The binding site on this target, a gluconate 2-dehydrogenase subunit 3 family protein from Balneolaceae, poses a problem of mixed chemistry. Its helices and loops present aliphatic, aromatic and methionine side chains among charged residues and exposed backbone. A binder has to cover the greasy surface without burying polar groups that then lack a partner. All structures and outcomes here are computed, so each change in binding is a prediction and none is a measurement.

Target sequence: MRLKTGSLSNGITRRCFLKVSAIWAGGAWIVGVPALSANPYRVLTDQEAEIMDALADCIIPPGDFYGGKDALVTRFIDRQIGPYGHLQKEKEMYQTCLSALNRGSKAEFGRNFVDLFEEQKIVYLTDIEGGKYNHQSNERGWGRFSPSAFFNTVRNHCMMGFYGSPDHGGNKDYVSYRMLGLF

Starting design, a 64-residue minibinder: MTVSEVVKLILSAVTGRFFKGFIKKAKENREKVRKEVKKKISEKTRKEVFEELLKVVDEMIEKL

Backbone model:
Amino acid sequence: MRLKTGSLSNGITRRCFLKVSAIWAGGAWIVGVPALSANPYRVLTDQEAEIMDALADCIIPPGDFYGGKDALVTRFIDRQIGPYGHLQKEKEMYQTCLSALNRGSKAEFGRNFVDLFEEQKIVYLTDIEGGKYNHQSNERGWGRFSPSAFFNTVRNHCMMGFYGSPDHGGNKDYVSYRMLGLF
Amino acid sequence: MTVSEVVKLILSAVTGRFFKGFIKKAKENREKVRKEVKKKISEKTRKEVFEELLKVVDEMIEKL
């Protein structure tokens, strides 16, 4: 049994940036284009992942080396809050608090968190870290979770994903070890 | 500089301890950690730091 590789296989060269993936199935290769728009996450929605990427880049800012987004810290978190992960009990916290963080951004600045200017993100997250929104947190959409406790917890998880083994989903390309001069 | 001292410096970054007002200074703090660790890692201890860091952070993840 052979799966069709597509009539356009001649258009795929080393200079083409299109990714072609293939898997072995029953003595044949199944060739498919990776779904560029497919949700790569087990638990996080696309919106939650966008918010988490922006948050990770605030906590671990990009520069000469990957920030939290490009190091795939969000993938670390998604894998850990999913099946077989070490953060399964924190799944509700992420689903509630990422939404609440974005709602608070709109209330304070009129924009989604990902659309804030860098300085606005820093001001807003500094206020969260300092406990400004801990009062009436349930009415602000944080449920039973403290905004400042969420920030501190997420910061620790981002750091574990960035400095830990890539086997856990983060630290893409061993970036933290290369940054520290270990390689 | 000991392996233990370098690993403790990295672990302080992992836990966020010692970073008052973390988010305001995250960029500066990341560069500070990088420079301090690079200063303290000798070629002789590089492998030992890597192995200990991998072990300790993986243990922290497993305890979550």

The binder has three helices, with a long loop after the first. Each variant applies swaps to the reference, the best design so far, and is compared with it.

## F22M, R30E, L54F and L64I

The variant combining F22M, R30E, L54F and L64I ranks far worse than the starting design. In the reference, loop residue F22 lies against the target's I59, R155 and M159, and R30 in helix 2 hydrogen-bonds to the backbone of target P61 and Y66. L54 meets target S165, and the terminal L64 rests on H86, L87, H157 and M160. The variant yields no reliable bound structure, so no single swap can be blamed.

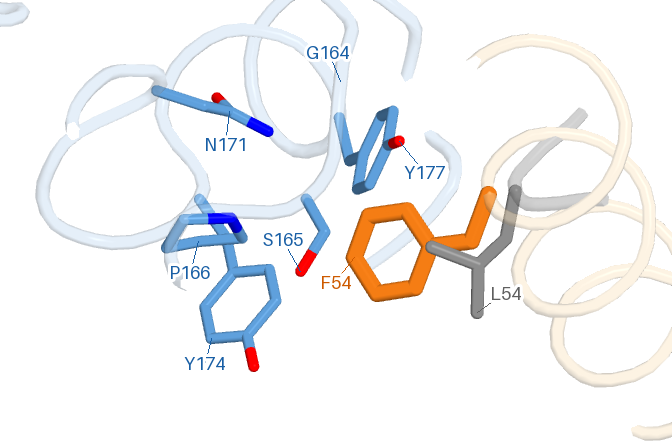
L54F near target S165, Y174 and Y177, with the old side chain gray, the new one orange and target residues blue. Only one of the repeated predictions is pictured each time, with dashes for its possible hydrogen bonds; the description keeps to bonds found in a majority of the models.

## V57T

With V57T in helix 3, the modelled interaction gets stronger. Valine touches only the target's G164, while threonine reaches Y163 as well. The two side chains are similar in shape, and a hydroxyl may suit this spot beside exposed backbone, although no new hydrogen bond appears. This variant becomes the reference.

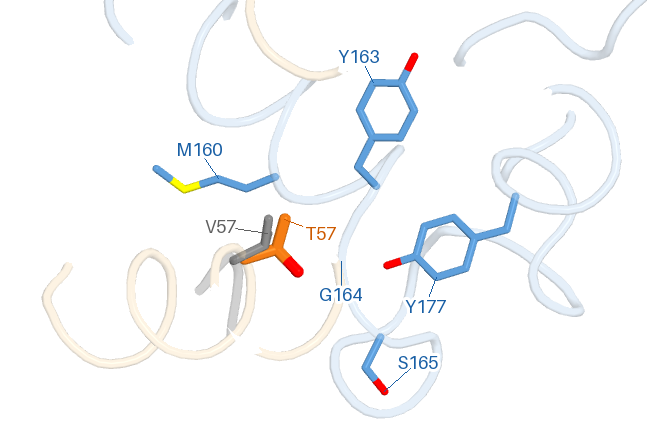
V57T beside target Y163, G164 and S165.

## R30M

R30M is predicted to be very harmful. Methionine touches the target's M179 but cannot replace the arginine's hydrogen bond to the P61 backbone. Farther away, binder I61 loses contact with target M160. In this reference, the arginine seems to help hold the binder in position.

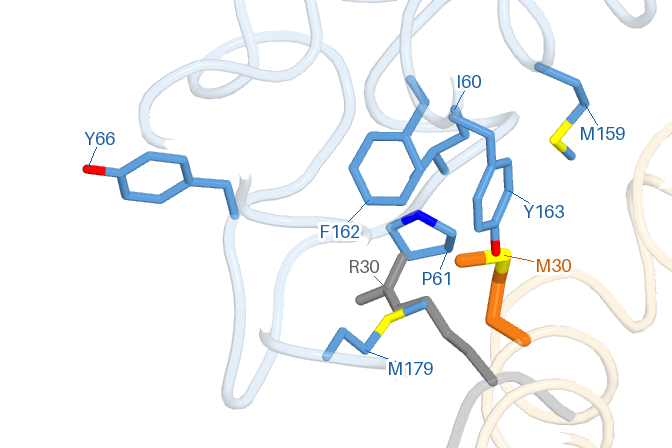
R30M among target I60, P61, Y66 and M179.

## R30E

At the same position, R30E also underperforms in silico by a wide margin. Glutamate rests against target M179 and, having no side-chain donor, gives up the bond to the P61 backbone. The losses spread: binder V14, R34 and I61 part from target M159, F65 and M160, respectively. A carboxylate is probably a poor neighbor for backbone carbonyls and nonpolar side chains.

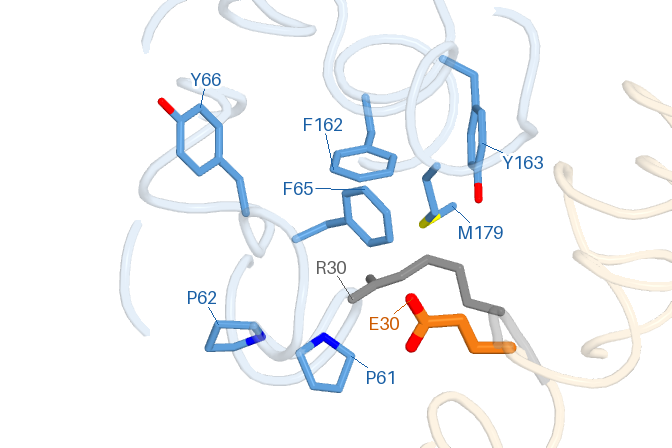
R30E near target P61, F65, Y66 and M179.

## F18E, F50M, D58R and L64I

Together, F18E, F50M, D58R and L64I make the modelled interaction much weaker. Binder F18 lies against target F151 and R155 and bonds to E129 through its backbone, whereas glutamate finds no lasting partner. M50 keeps target Y177 and F183 but trades Y174 for L182. R58 touches H168 without the aspartate's hydrogen bond, and I64 loses H86. Any of these losses could contribute.

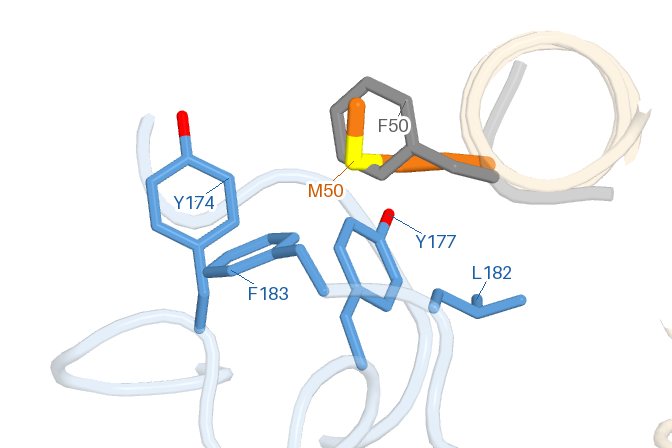
F50M beside target Y174, Y177, L182 and F183.

## E62N

E62N is predicted to be harmless, with no clear gain either. Near the end of helix 3, asparagine keeps the glutamate's contact with target H86 and adds a hydrogen bond to it. At the rim of the interface, such a bond may be worth little more than the bond to water it replaces. The reference keeps E62.

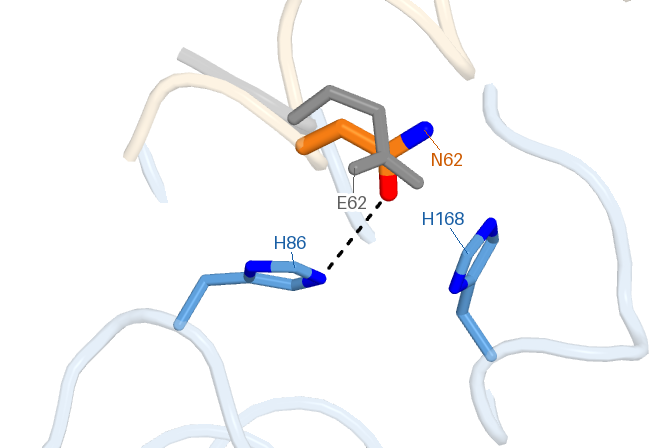
E62N next to target H86 and H168.

## I10A

The I10A variant ranks worse. In helix 1, isoleucine spans the target's Y163 and L180, but alanine reaches only L180. The methyl group probably leaves the tyrosine ring less well covered, which argues for keeping a larger aliphatic side chain here.

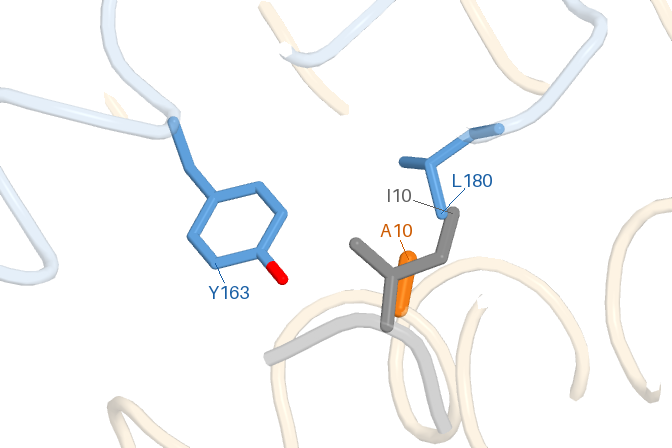
I10A with target Y163 and L180.

## I10W, R34K, F50I and I61M

Combining I10W, R34K, F50I and I61M is predicted to be very harmful. The swaps disturb all three helices. In the reference, I10 meets target Y163 and L180, R34 lies along F65, M179 and L180, F50 sits against Y174, Y177 and F183, and I61 nestles among F76, H86, M160 and H168. Tryptophan might crowd its site, but without a trustworthy model of the complex the cause remains open.

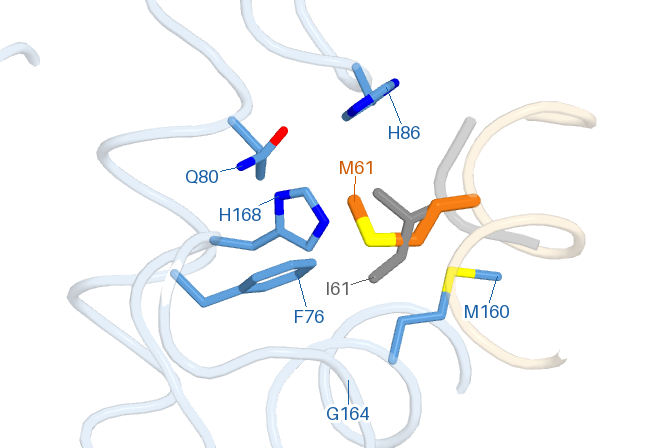
I61M among target F76, H86, M160 and H168.

## V14Y

V14Y leaves the modelled interaction essentially unchanged. Valine, in helix 1, touches target I60, M159 and Y163. Tyrosine keeps I60 and Y163 and exchanges M159 for F162. There appears to be room for a ring, but the new aromatic contact may only offset the lost one, and the swap is not kept.

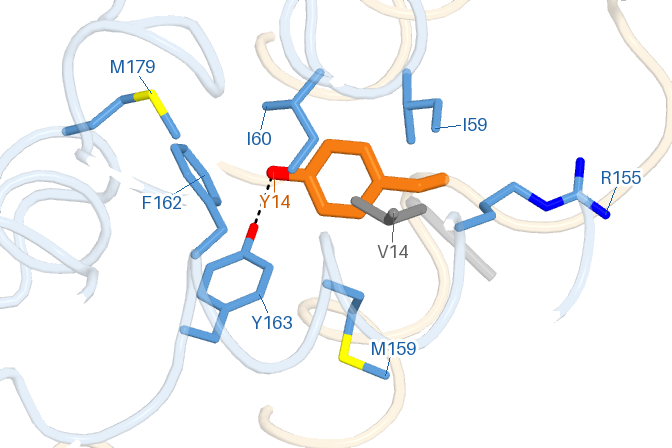
V14Y among target I60, M159, F162 and Y163.

## V14I

V14I outperforms the reference in silico. Isoleucine retains target M159 and Y163 and touches M160 in place of I60, while binder I23 loses target I122. A slightly longer branched side chain may fit well against the flexible methionines, though the contacts show more of an exchange than a gain. The new reference carries I14 and T57.

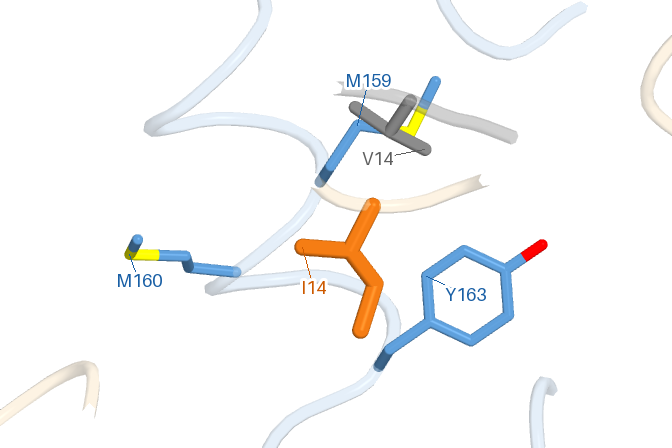
V14I with target M159, M160 and Y163, the old binder laid onto the new pose.

## F50Q

The modelled interaction gets weaker with F50Q in helix 3. Glutamine keeps the phenylalanine's neighbors, target Y177, L182 and F183, and adds a hydrogen bond to the L182 backbone. Binder R34 also gains one to the backbone of target M179. These bonds apparently do not make up for putting a small amide in place of a broad ring on this hydrophobic patch.

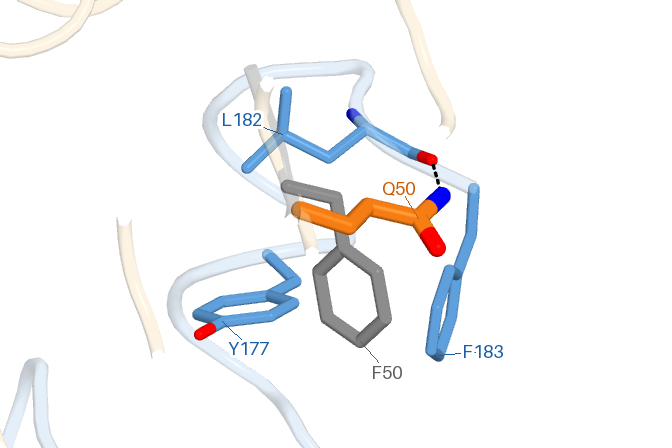
F50Q against target Y177, L182 and F183.

## T15S

T15S ranks about level with the reference. At the end of helix 1, either residue hydrogen-bonds to target R155 through its own backbone. That bond does not need the threonine methyl group, which probably explains the indifference. T15 stays.

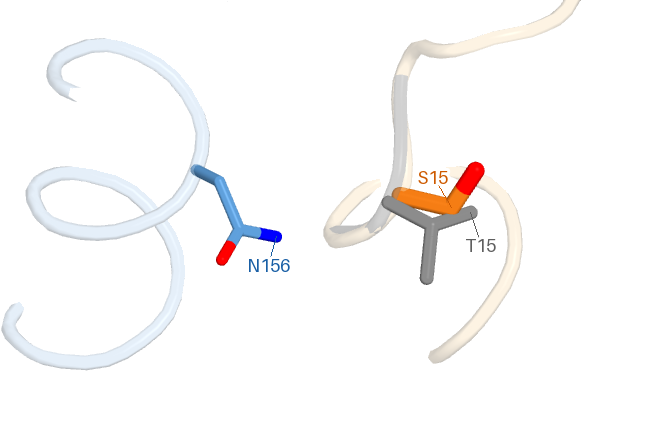
T15S near target N156.

## K20F

In the long loop, K20F ranks far worse. Lysine only grazes target E129, and phenylalanine makes no persistent contact. However, the neighboring binder residue G21 loses its backbone hydrogen bond to E129. The swap may alter the loop's shape or remove a useful attraction to the glutamate, so even a residue with little direct contact can matter.

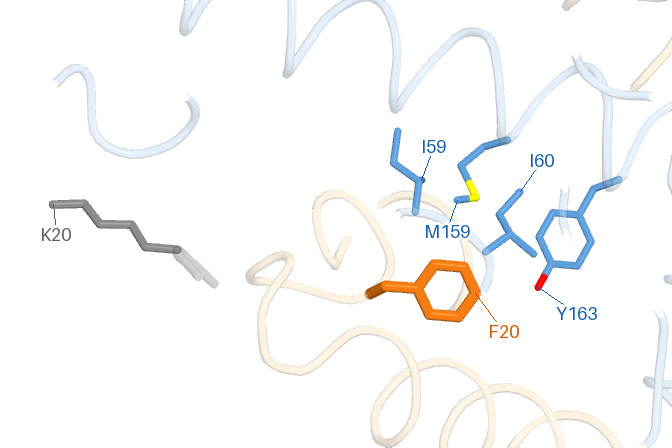
K20F with target I59, I60, M159 and Y163, the old binder laid onto the new pose.

## I14V, T15S, I23L and R30E

The set I14V, T15S, I23L and R30E underperforms badly in silico, and the binder shifts on the target. V14 keeps only target Y163, S15 loses its bond to R155, and E30 loses the bonds to the P61 and Y66 backbone. L23 leaves the isoleucine's pocket, formed by target C58, I59, L125, T126 and F151, for P61, while binder F19 moves onto I122, L125 and F151. The backbone bonds from binder residues 21 to 23 to target E129 disappear. R30E is suspect given its result alone, but the other swaps may share the cost.

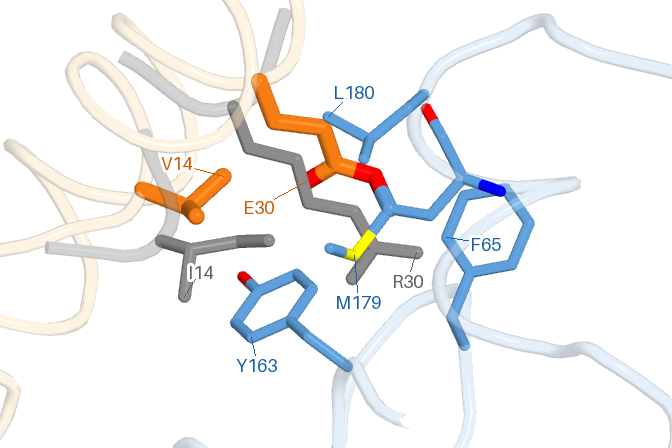
R30E and I14V with target F65, Y163, M179 and L180, the old binder laid onto the new pose.

## I14V, F22N, R30M and F50R

Applied together, I14V, F22N, R30M and F50R are predicted to be helpful. N22 gives up the phenylalanine's contacts with target I59, R155 and M159 and merely brushes E129. M30 loses the arginine's hydrogen bonds and lightly touches I60, F162 and Y163, and binder I23 loses its bond to E129.

In exchange, helix 1 engages differently: V14 meets target I60 and M159, L11 gains M159 and Y163, and the I10 backbone bonds to Y163. R50 lies against target Y177 and F183 and bonds to the L182 backbone. Its flat guanidinium may suit the rings better than glutamine does, but no swap can be credited individually. Since R30M alone ranks far worse, its cost evidently depends on the surrounding sequence. All four swaps join T57 in the reference.

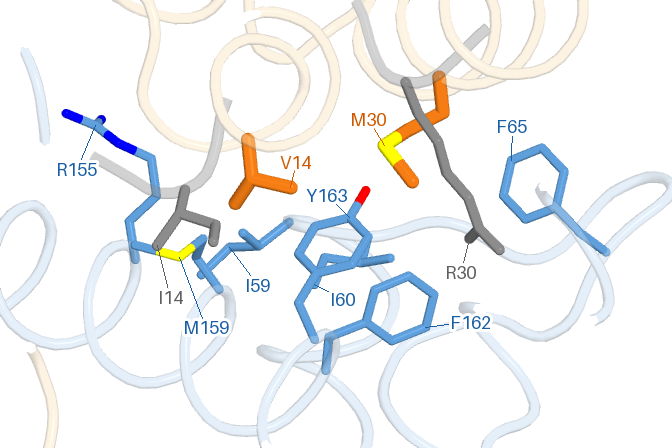
R30M and I14V among target I60, M159, F162 and Y163.

## M60F

M60F makes the modelled interaction much weaker. In helix 3, methionine touches target M159 and M160, while phenylalanine retains only M160 and the pose moves. Binder I10 loses Y163, hydrogen bond included, and L11 loses M159. New contacts from binder V14, F18 and V37 to target Y163, I59 and G181 do not compensate. A rigid ring probably cannot settle where the flexible chain fits.

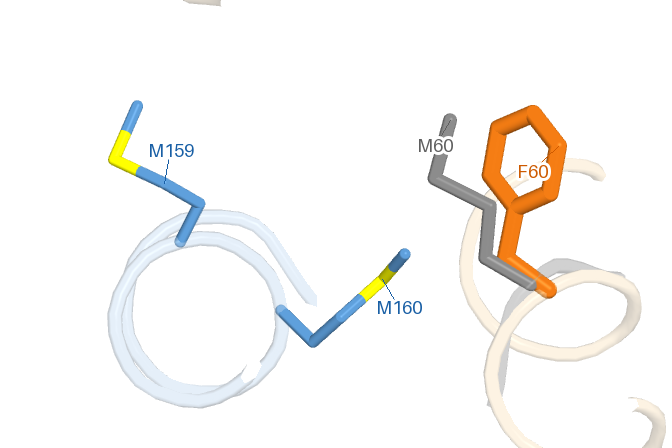
M60F against target M159 and M160.

## V14A, F19Y, L53Q and T57L

The variant with V14A, F19Y, L53Q and T57L ranks far worse and has no dependable bound structure. In the reference, V14 covers target I60 and M159, F19 meets I59, F151 and R155, L53 bridges Y163 and Y177, and T57 sits against Y163 and G164. The swaps shrink the first side chain, add polarity to the next two and enlarge the last. Each could spoil a close fit, and their effects cannot be separated.

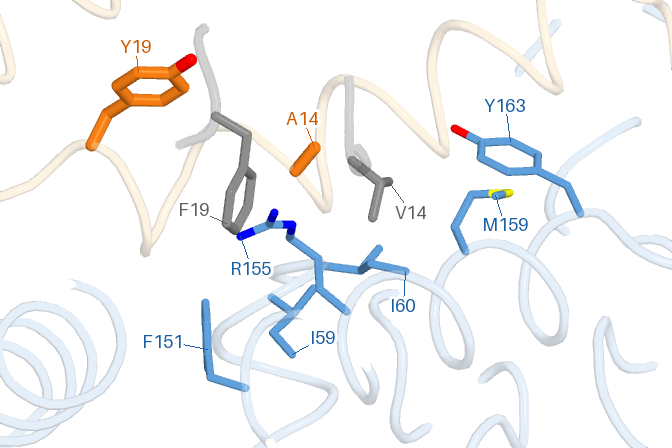
V14A and F19Y with target I59, I60, F151 and M159, the variant laid onto the earlier design's pose.

## R46G

R46G is predicted to be neutral. At the start of helix 3, arginine bonds to the backbone of target G181 and touches L182 and F183, whereas glycine only skims L182. Binder L64 also loses target H157, but binder E31 no longer sits close to the like-charged target D64. That relief may offset the losses, or these peripheral contacts may contribute little. The reference keeps R46.

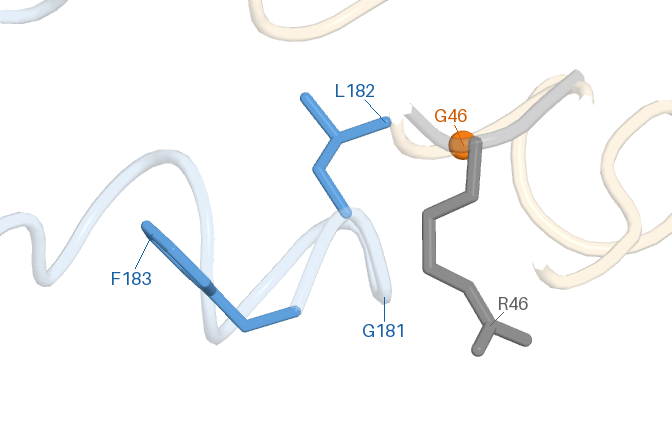
R46G beside target G181, L182 and F183.

## The resulting design

The best design overall carries F22N, R30M, F50R and V57T, with position 14 back at valine. It ranks far better than the start, and its interface is predicted with confidence.

Final sequence: MTVSEVVKLILSAVTGRFFKGNIKKAKENMEKVRKEVKKKISEKTRKEVREELLKVTDEMIEKL

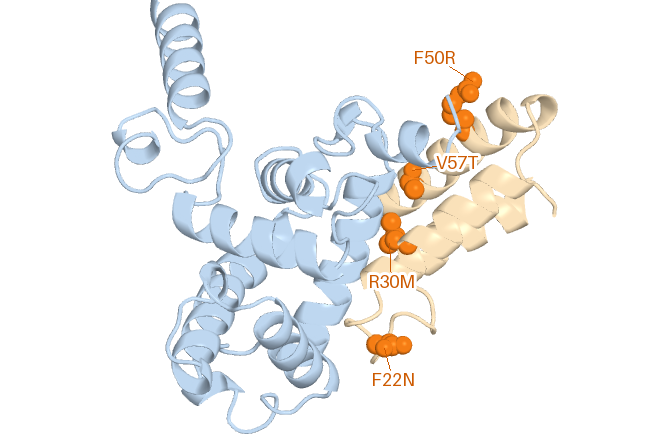
The final complex, with the target pale blue, the binder pale orange and side chains that differ from the start as orange spheres.

## What the target asks of a binder

The predictions favor aliphatic coverage of target M159, M160 and Y163, supplied by binder I10, L11, V14, L53 and M60. They disfavor alanine at 10 and phenylalanine at 60, while position 14 accepts valine, isoleucine or tyrosine. Threonine is preferred to valine at 57, beside target Y163 and G164.

Against target Y177 and F183, binder position 50 appears to need a large side chain with a flat face: phenylalanine or, in the final combination, arginine, rather than glutamine. Binder F19 and I23 cover the patch around target F151, and I61 and L64 cover the one around H86 and M160, though none of these is tested alone.

Among polar features, the models favor keeping K20 and the neighboring backbone bond to target E129. Position 30 prefers arginine unless other swaps accompany methionine, and every variant with glutamate there ranks far worse. Adding a hydrogen bond at binder position 62 or removing one at 46 makes little predicted difference, so the fit over the hydrophobic center deserves attention before the rim.